Client: How does a nanobody grip a mostly helical surface where acidic and basic side chains surround a few small, uncharged ones? The target is macrophage migration inhibitory factor from Branchiostoma.

The target sequence is: MPSFVLKTNLARSAIPKDFVTETSKLIADILGKPEGYVCVCVEAELLMSYGGTDAPCCIVNLLSIGKLGLEENKSHTAAICEHVKKHLNIPGDRLYVNFHDMARQDVGRDGTTFAR

The starting nanobody is: QVQLQESGGGLVQAGGSLRLSCAASGSDFRIIAMGWYRQAPGKEREFVAAIGRDGNTSYRDSVKGRFTISRDNAKNTVYLQMNSLKPEDTAVYYCAALIDTPKSIRMYWGQGTQVTVSS

Structure prediction before any mutation:
Amino acid sequence: MPSFVLKTNLARSAIPKDFVTETSKLIADILGKPEGYVCVCVEAELLMSYGGTDAPCCIVNLLSIGKLGLEENKSHTAAICEHVKKHLNIPGDRLYVNFHDMARQDVGRDGTTFAR
Amino acid sequence: QVQLQESGGGLVQAGGSLRLSCAASGSDFRIIAMGWYRQAPGKEREFVAAIGRDGNTSYRDSVKGRFTISRDNAKNTVYLQMNSLKPEDTAVYYCAALIDTPKSIRMYWGQGTQVTVSS
Repeated sequence: MPSFVLKTNLARSAIPKDFVTETSKLIADILGKPEGYVCVCVEAELLMSYGGTDAPCCIVNLLSIGKLGLEENKSHTAAICEHVKKHLNIPGDRLYVNFHDMARQDVGRDGTTFAR
Repeated sequence: QVQLQESGGGLVQAGGSLRLSCAASGSDFRIIAMGWYRQAPGKEREFVAAIGRDGNTSYRDSVKGRFTISRDNAKNTVYLQMNSLKPEDTAVYYCAALIDTPKSIRMYWGQGTQVTVSS
């Protein structure tokens, strides 16, 4: 399990066709987890503001069982900000990355939890 | 493609020092950040230290004050100076680099170098 959700006010047409698949590879890379467990979702065309304006912005929620922490999250933020800037042209000061370290008992998949 | 080559591992007594090096080579890439991870037998790979393009550094709490990460941008090389080594620092140390290529941003890993600290 990692789950990556990006919410943005960008038009759907501004999201590159390969953004979801490239994001999946990056998240697997930076967390050191199998890509087969990575799920990526992008919600475009949302009503949003950041700092009182509707200029391009986004909110990223990254959920993971482990591989998050004080120092790790600084590196993850740098990687995610560079990735979003490269592909969506949203600057790092117009986004948040929210990190959620999940307990195994709180993540379900395939009829059970990861707390086996 | 980008390749990472580590060096500098070995056996050292507690209280001693080692300096690890990792050089990135290849074509058509830009380094966003470089760093070190480590993995002890039976444990998960853990973050040790990283240095970004702007020289910003970060360290795992247990190594702060003992380890220093630095880089030589001309050589695309990162160094980890490890002082006051403890037996708990024993692990395979992996170089990692966050690389910007024309298509994508990816993380590349070295093969690892063994560091063994005897008590």

Consultant: It has to pair charges and fit the surface closely enough to repay the loss of bound water. Every structure and outcome here is computed, and none rests on a binding measurement. Numbering runs sequentially along each chain, without an antibody scheme.

Client: What comes of changing the nanobody's alanine 50 to arginine?

Consultant: Ala50, in CDR2, only grazes target Ser75. The candidate outperforms the start in silico and becomes the baseline, the design on which further substitutions are made. Arg50 packs against Ser75, probably thanks to its longer reach. Target Glu71 also gains a hydrogen bond from binder Ser58 and loses its salt bridge to binder Lys64.

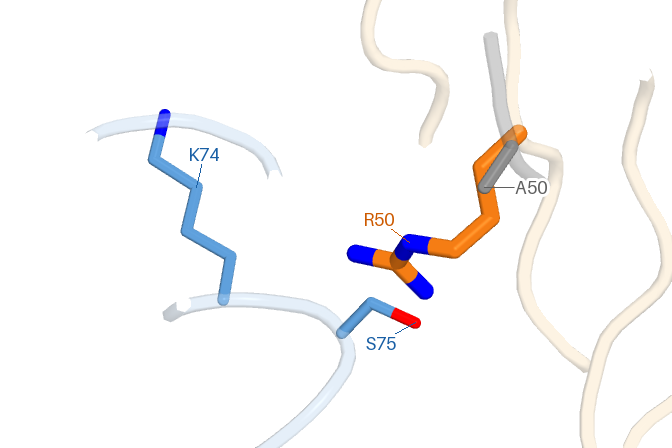
Alanine 50 to arginine, with the old side chain gray, the new one orange, and target Lys74 and Ser75 blue. In every panel, a dashed line is a polar contact in that particular model; some don't hold up in repeat predictions, and the text doesn't count them.

Client: And isoleucine 105 to asparagine, in CDR3?

Consultant: Ile105 rests against target Glu82, His83 and Lys86. This candidate underperforms badly in silico. No reliable bound arrangement emerges, which suggests that a polar amide cannot replace the branched hydrocarbon.

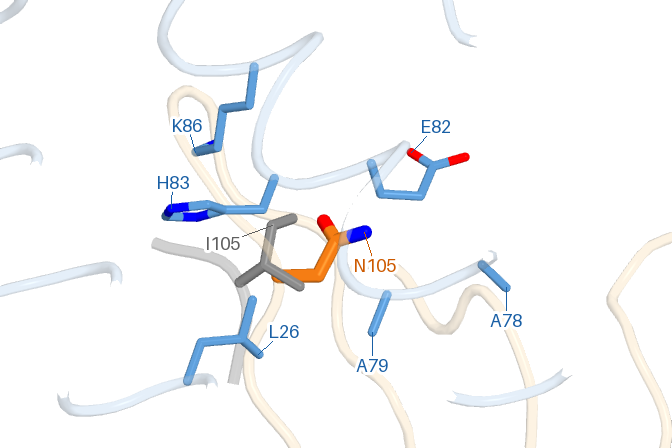
Isoleucine 105 to asparagine, overlaid on the baseline pose near target Glu82, His83 and Lys86.

Client: What about its neighbour, serine 104 to glutamine?

Consultant: Ser104 lightly brushes target Glu22, Lys86 and His87. In silico, the substitution underperforms by a wide margin. Gln104 still skims Glu22 and Lys86, so the contacts do not explain so large a loss.

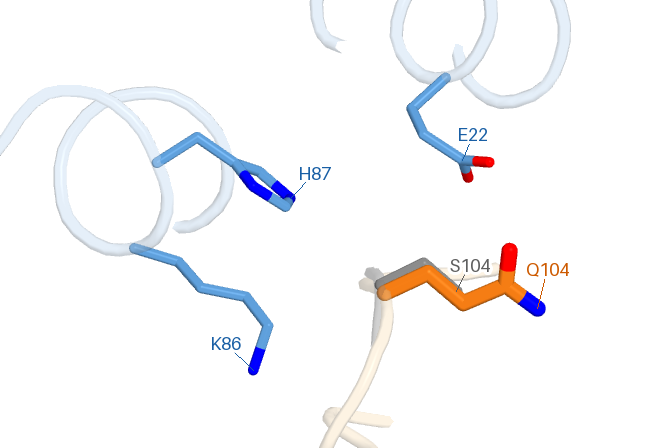
Serine 104 to glutamine, beside target Glu22, Lys86 and His87.

Client: How does isoleucine 32 to asparagine fare?

Consultant: Ile32, in CDR1, lies against target Glu82. The candidate underperforms the baseline in silico. Asn32 keeps that packing and adds a hydrogen bond to Glu82, but the bond may not repay the cost of stripping water from both polar groups.

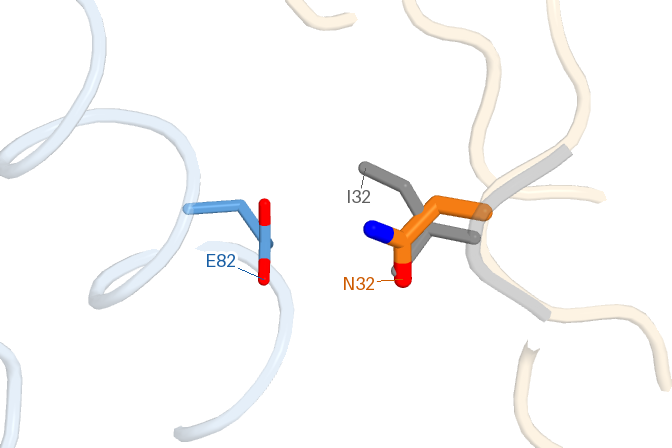
Isoleucine 32 to asparagine, next to target Glu82.

Client: Suppose we change arginine 50 to tyrosine.

Consultant: Arg50 sits against target Ser75, and its replacement underperforms in silico. Tyr50 also packs there, while binder Ser58 packs against target Glu71 and binder Lys64 regains its salt bridge. These contacts offer no clear cause, though a rigid ring may fit less well than an aliphatic chain.

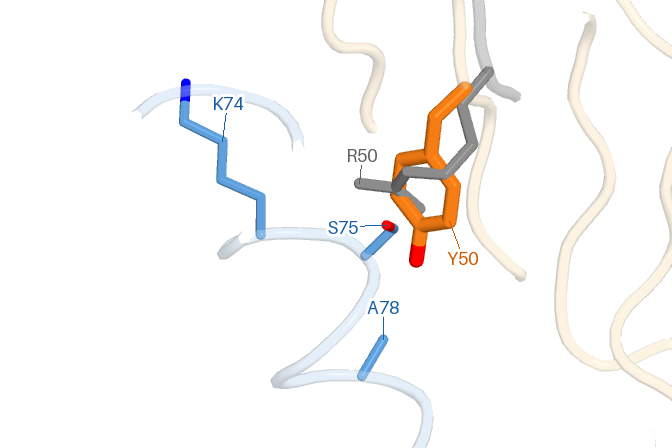
Arginine 50 to tyrosine, with target Lys74, Ser75 and Ala78.

Client: What does aspartate 100 to leucine do?

Consultant: Asp100, in CDR3, forms a salt bridge with target Lys86. The result underperforms severely in silico, and the nanobody cannot be placed with confidence. Leucine has a similar shape but no charge, so the lost ion pair is the likely cause.

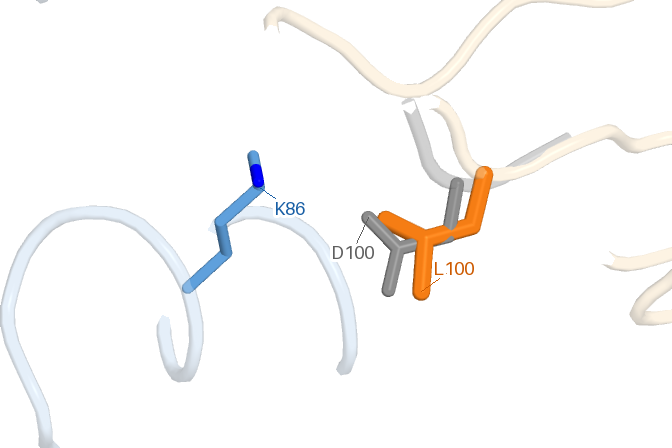
Aspartate 100 to leucine, near target Lys86.

Client: And arginine 106 to glutamine, in the same loop?

Consultant: Arg106 lies along target Lys25 and Asp29, making a salt bridge to the latter. Glutamine greatly underperforms it in silico, leaving the binding mode uncertain. A shorter, neutral side chain presumably cannot hold the aspartate as well.

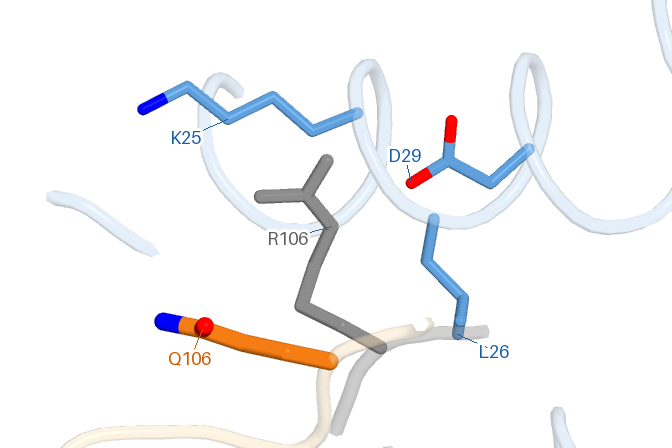
Arginine 106 to glutamine, with target Lys25, Leu26 and Asp29.

Client: How about arginine 50 to asparagine?

Consultant: The baseline still has Arg50 against target Ser75. In silico, this candidate underperforms. Asn50 hardly reaches Ser75, and binder Ser58 loses its hydrogen bond to target Glu71. A short polar group seems to fill this space poorly.

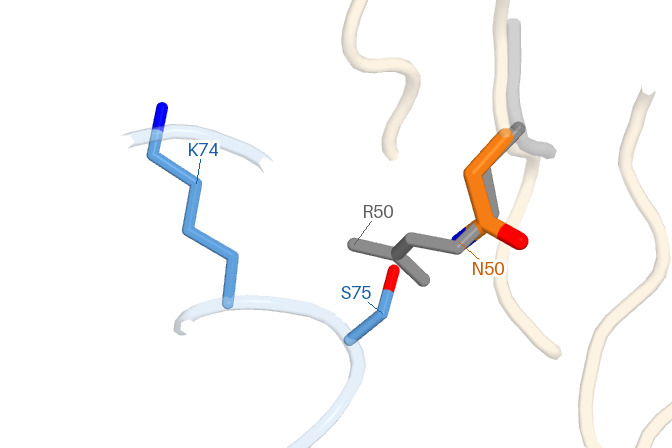
Arginine 50 to asparagine, beside target Lys74 and Ser75.

Client: What happens with serine 58 to arginine?

Consultant: Ser58, in CDR2, hydrogen-bonds to target Glu71. The substitution underperforms heavily in silico and yields no dependable complex. Although arginine complements glutamate in charge, there may be too little room for it.

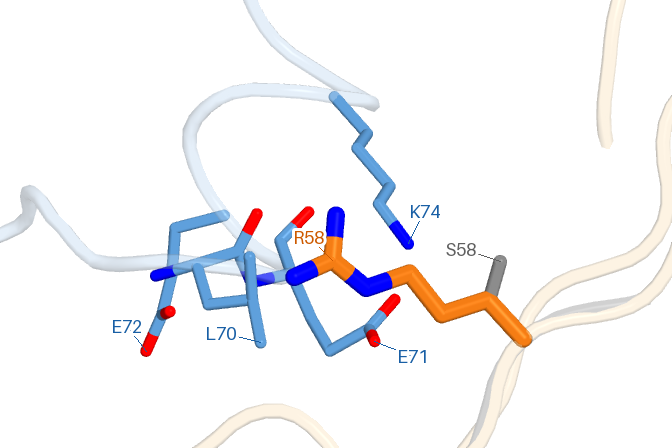
Serine 58 to arginine, overlaid on the baseline pose near target Glu71, Glu72 and Lys74.

Client: And alanine 33 to tyrosine?

Consultant: Ala33, in CDR1, has no lasting contact with the target. Tyrosine outperforms it in silico and joins Arg50 in the baseline. Tyr33 packs against target Ser75, and binder Arg50 gains a hydrogen bond to that serine. The ring probably fills space that a methyl group leaves empty.

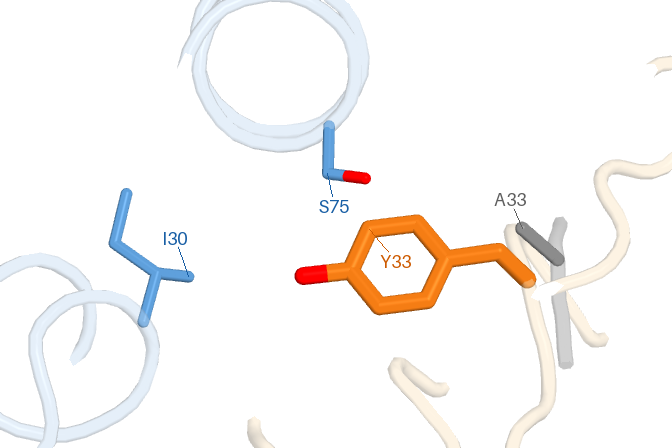
Alanine 33 to tyrosine, with target Ile30 and Ser75.

Client: From there, what about arginine 50 to leucine?

Consultant: Arg50 now both packs against and hydrogen-bonds to target Ser75. The candidate outperforms the baseline in silico, so Leu50 is carried forward with Tyr33. Yet leucine only grazes Ser75, and binder Ser58 loses its hydrogen bond to target Glu71, so the contacts do not explain the gain. Perhaps, with Tyr33 present, a compact aliphatic group is easier to bury than a charged one.

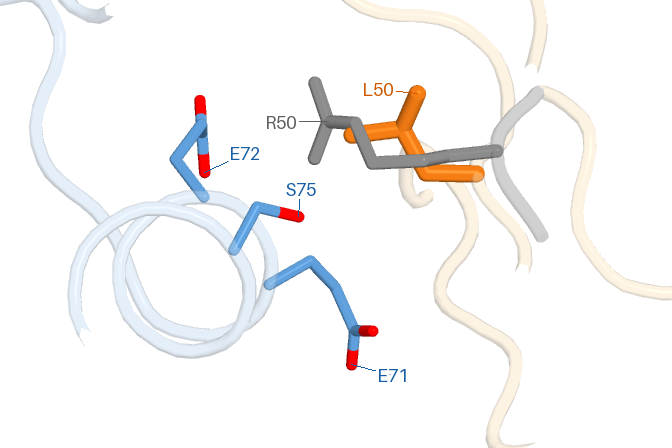
Arginine 50 to leucine, near target Glu71, Glu72 and Ser75.

Client: What is the effect of arginine 53 to serine?

Consultant: Arg53, in CDR2, makes a salt bridge with target Glu82. The two designs perform about equally in silico, and the baseline keeps arginine. Ser53 has no persistent target contact, so the bridge appears dispensable, possibly because binder Arg30 can also pair with Glu82.

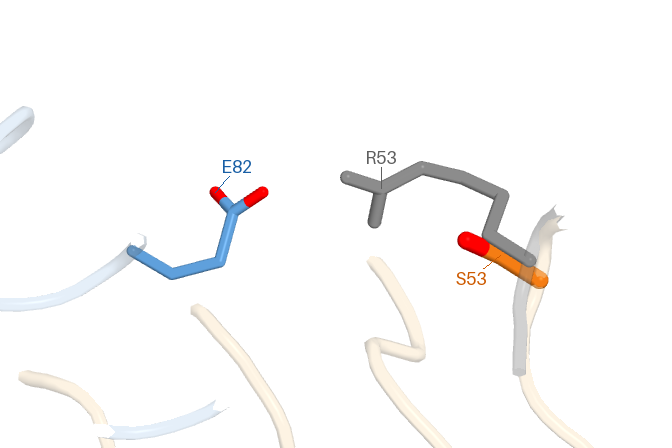
Arginine 53 to serine, beside target Glu82.

Client: And arginine 106 to serine?

Consultant: Arg106 pairs with target Asp29 and leans on target Lys25. In silico, the candidate underperforms by a long way, with no convincing placement on the target. As with glutamine, the loss of both charge and reach is the probable reason.

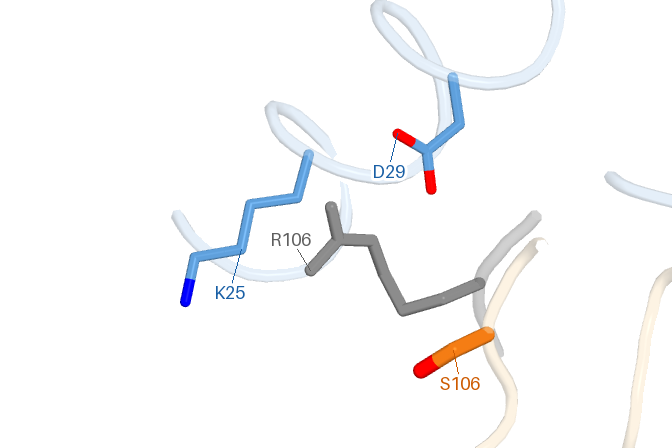
Arginine 106 to serine, overlaid on the baseline pose near target Lys25 and Asp29.

Client: How does serine 58 to asparagine compare?

Consultant: In this baseline, Ser58 rests against target Glu71. Asparagine underperforms sharply in silico, and the bound geometry is unresolved. Taken with the arginine result, this suggests that even modest extra bulk is unwelcome here.

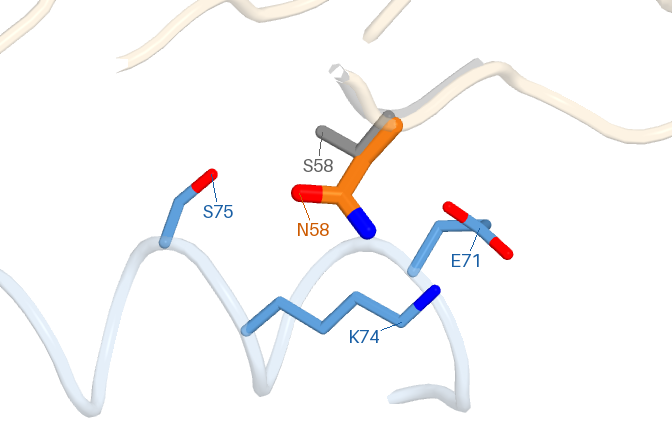
Serine 58 to asparagine, overlaid on the baseline pose near target Glu71, Lys74 and Ser75.

Client: What of isoleucine 105 to arginine?

Consultant: Ile105 now touches target Leu26 as well as Glu82, His83 and Lys86. The substitution drastically underperforms in silico and gives no trustworthy pose. With both an amide and a cation disfavored, this spot seems to need nonpolar packing despite its charged neighbours, whose side chains also offer hydrocarbon stems.

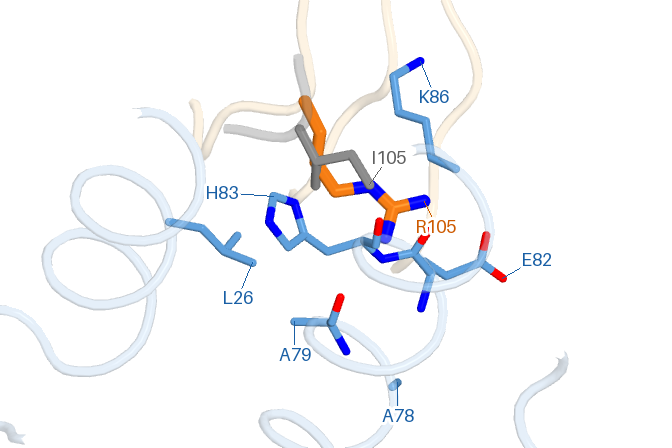
Isoleucine 105 to arginine, overlaid on the baseline pose near target Leu26, Glu82, His83 and Lys86.

Client: And glycine 52 to phenylalanine?

Consultant: Gly52, in CDR2, makes no stable target contact. This candidate outperforms the baseline in silico and replaces it. Phe52 lies across target Lys74, Ser75 and Ala78, likely covering helix surface that glycine cannot reach. Binder Ser58 trades its packing against target Glu71 for a hydrogen bond, and binder Ile105 no longer packs against target Leu26.

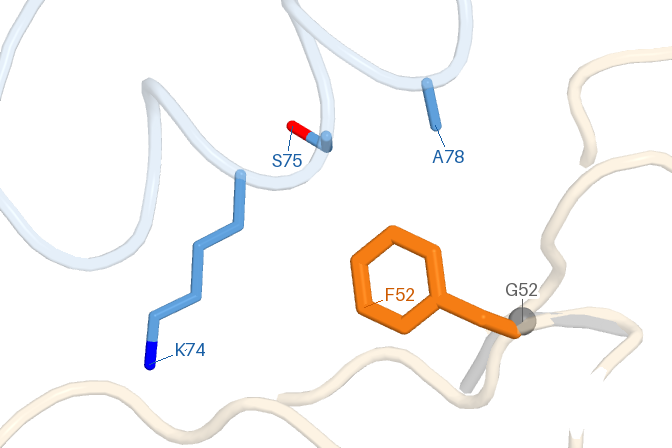
Glycine 52 to phenylalanine, with target Lys74, Ser75 and Ala78.

Client: Which design ranks highest overall?

Consultant: The one combining alanine 33 to tyrosine, alanine 50 to leucine and glycine 52 to phenylalanine. It far outperforms the start in silico, and its interface is predicted with confidence.

Its sequence is: QVQLQESGGGLVQAGGSLRLSCAASGSDFRIIYMGWYRQAPGKEREFVALIFRDGNTSYRDSVKGRFTISRDNAKNTVYLQMNSLKPEDTAVYYCAALIDTPKSIRMYWGQGTQVTVSS

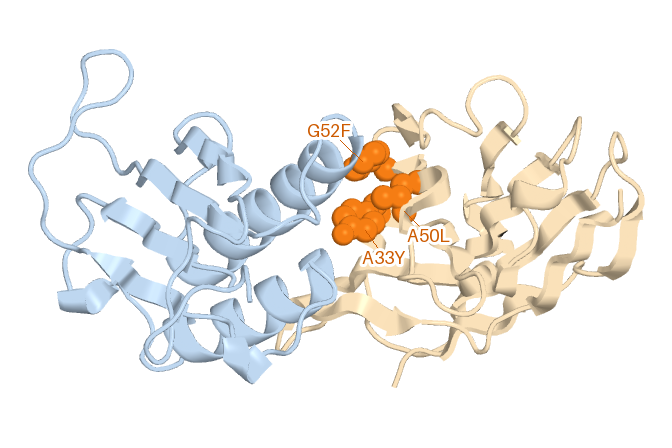
The whole final complex, with the target pale blue, the binder pale orange and the side chains that differ from the start as orange spheres.

Client: So what does this target want from a binder?

Consultant: The predictions favor a CDR3 with an acid at position 100 for target Lys86, a branched hydrophobe at 105 against target Glu82, His83 and Lys86, and arginine at 106 for target Asp29. Around target Ser75 they favor aromatic rings at binder positions 33 and 52, with leucine at 50 once Tyr33 is present. Binder position 32 does better with isoleucine than asparagine, while the charge at 53 appears optional.

They argue against enlarging binder Ser58 or Ser104, putting a polar or charged group at 105, or neutralizing 100 or 106. Overall, the predictions favor keeping the CDR3 salt bridges and covering the target's small helical residues with largely nonpolar side chains.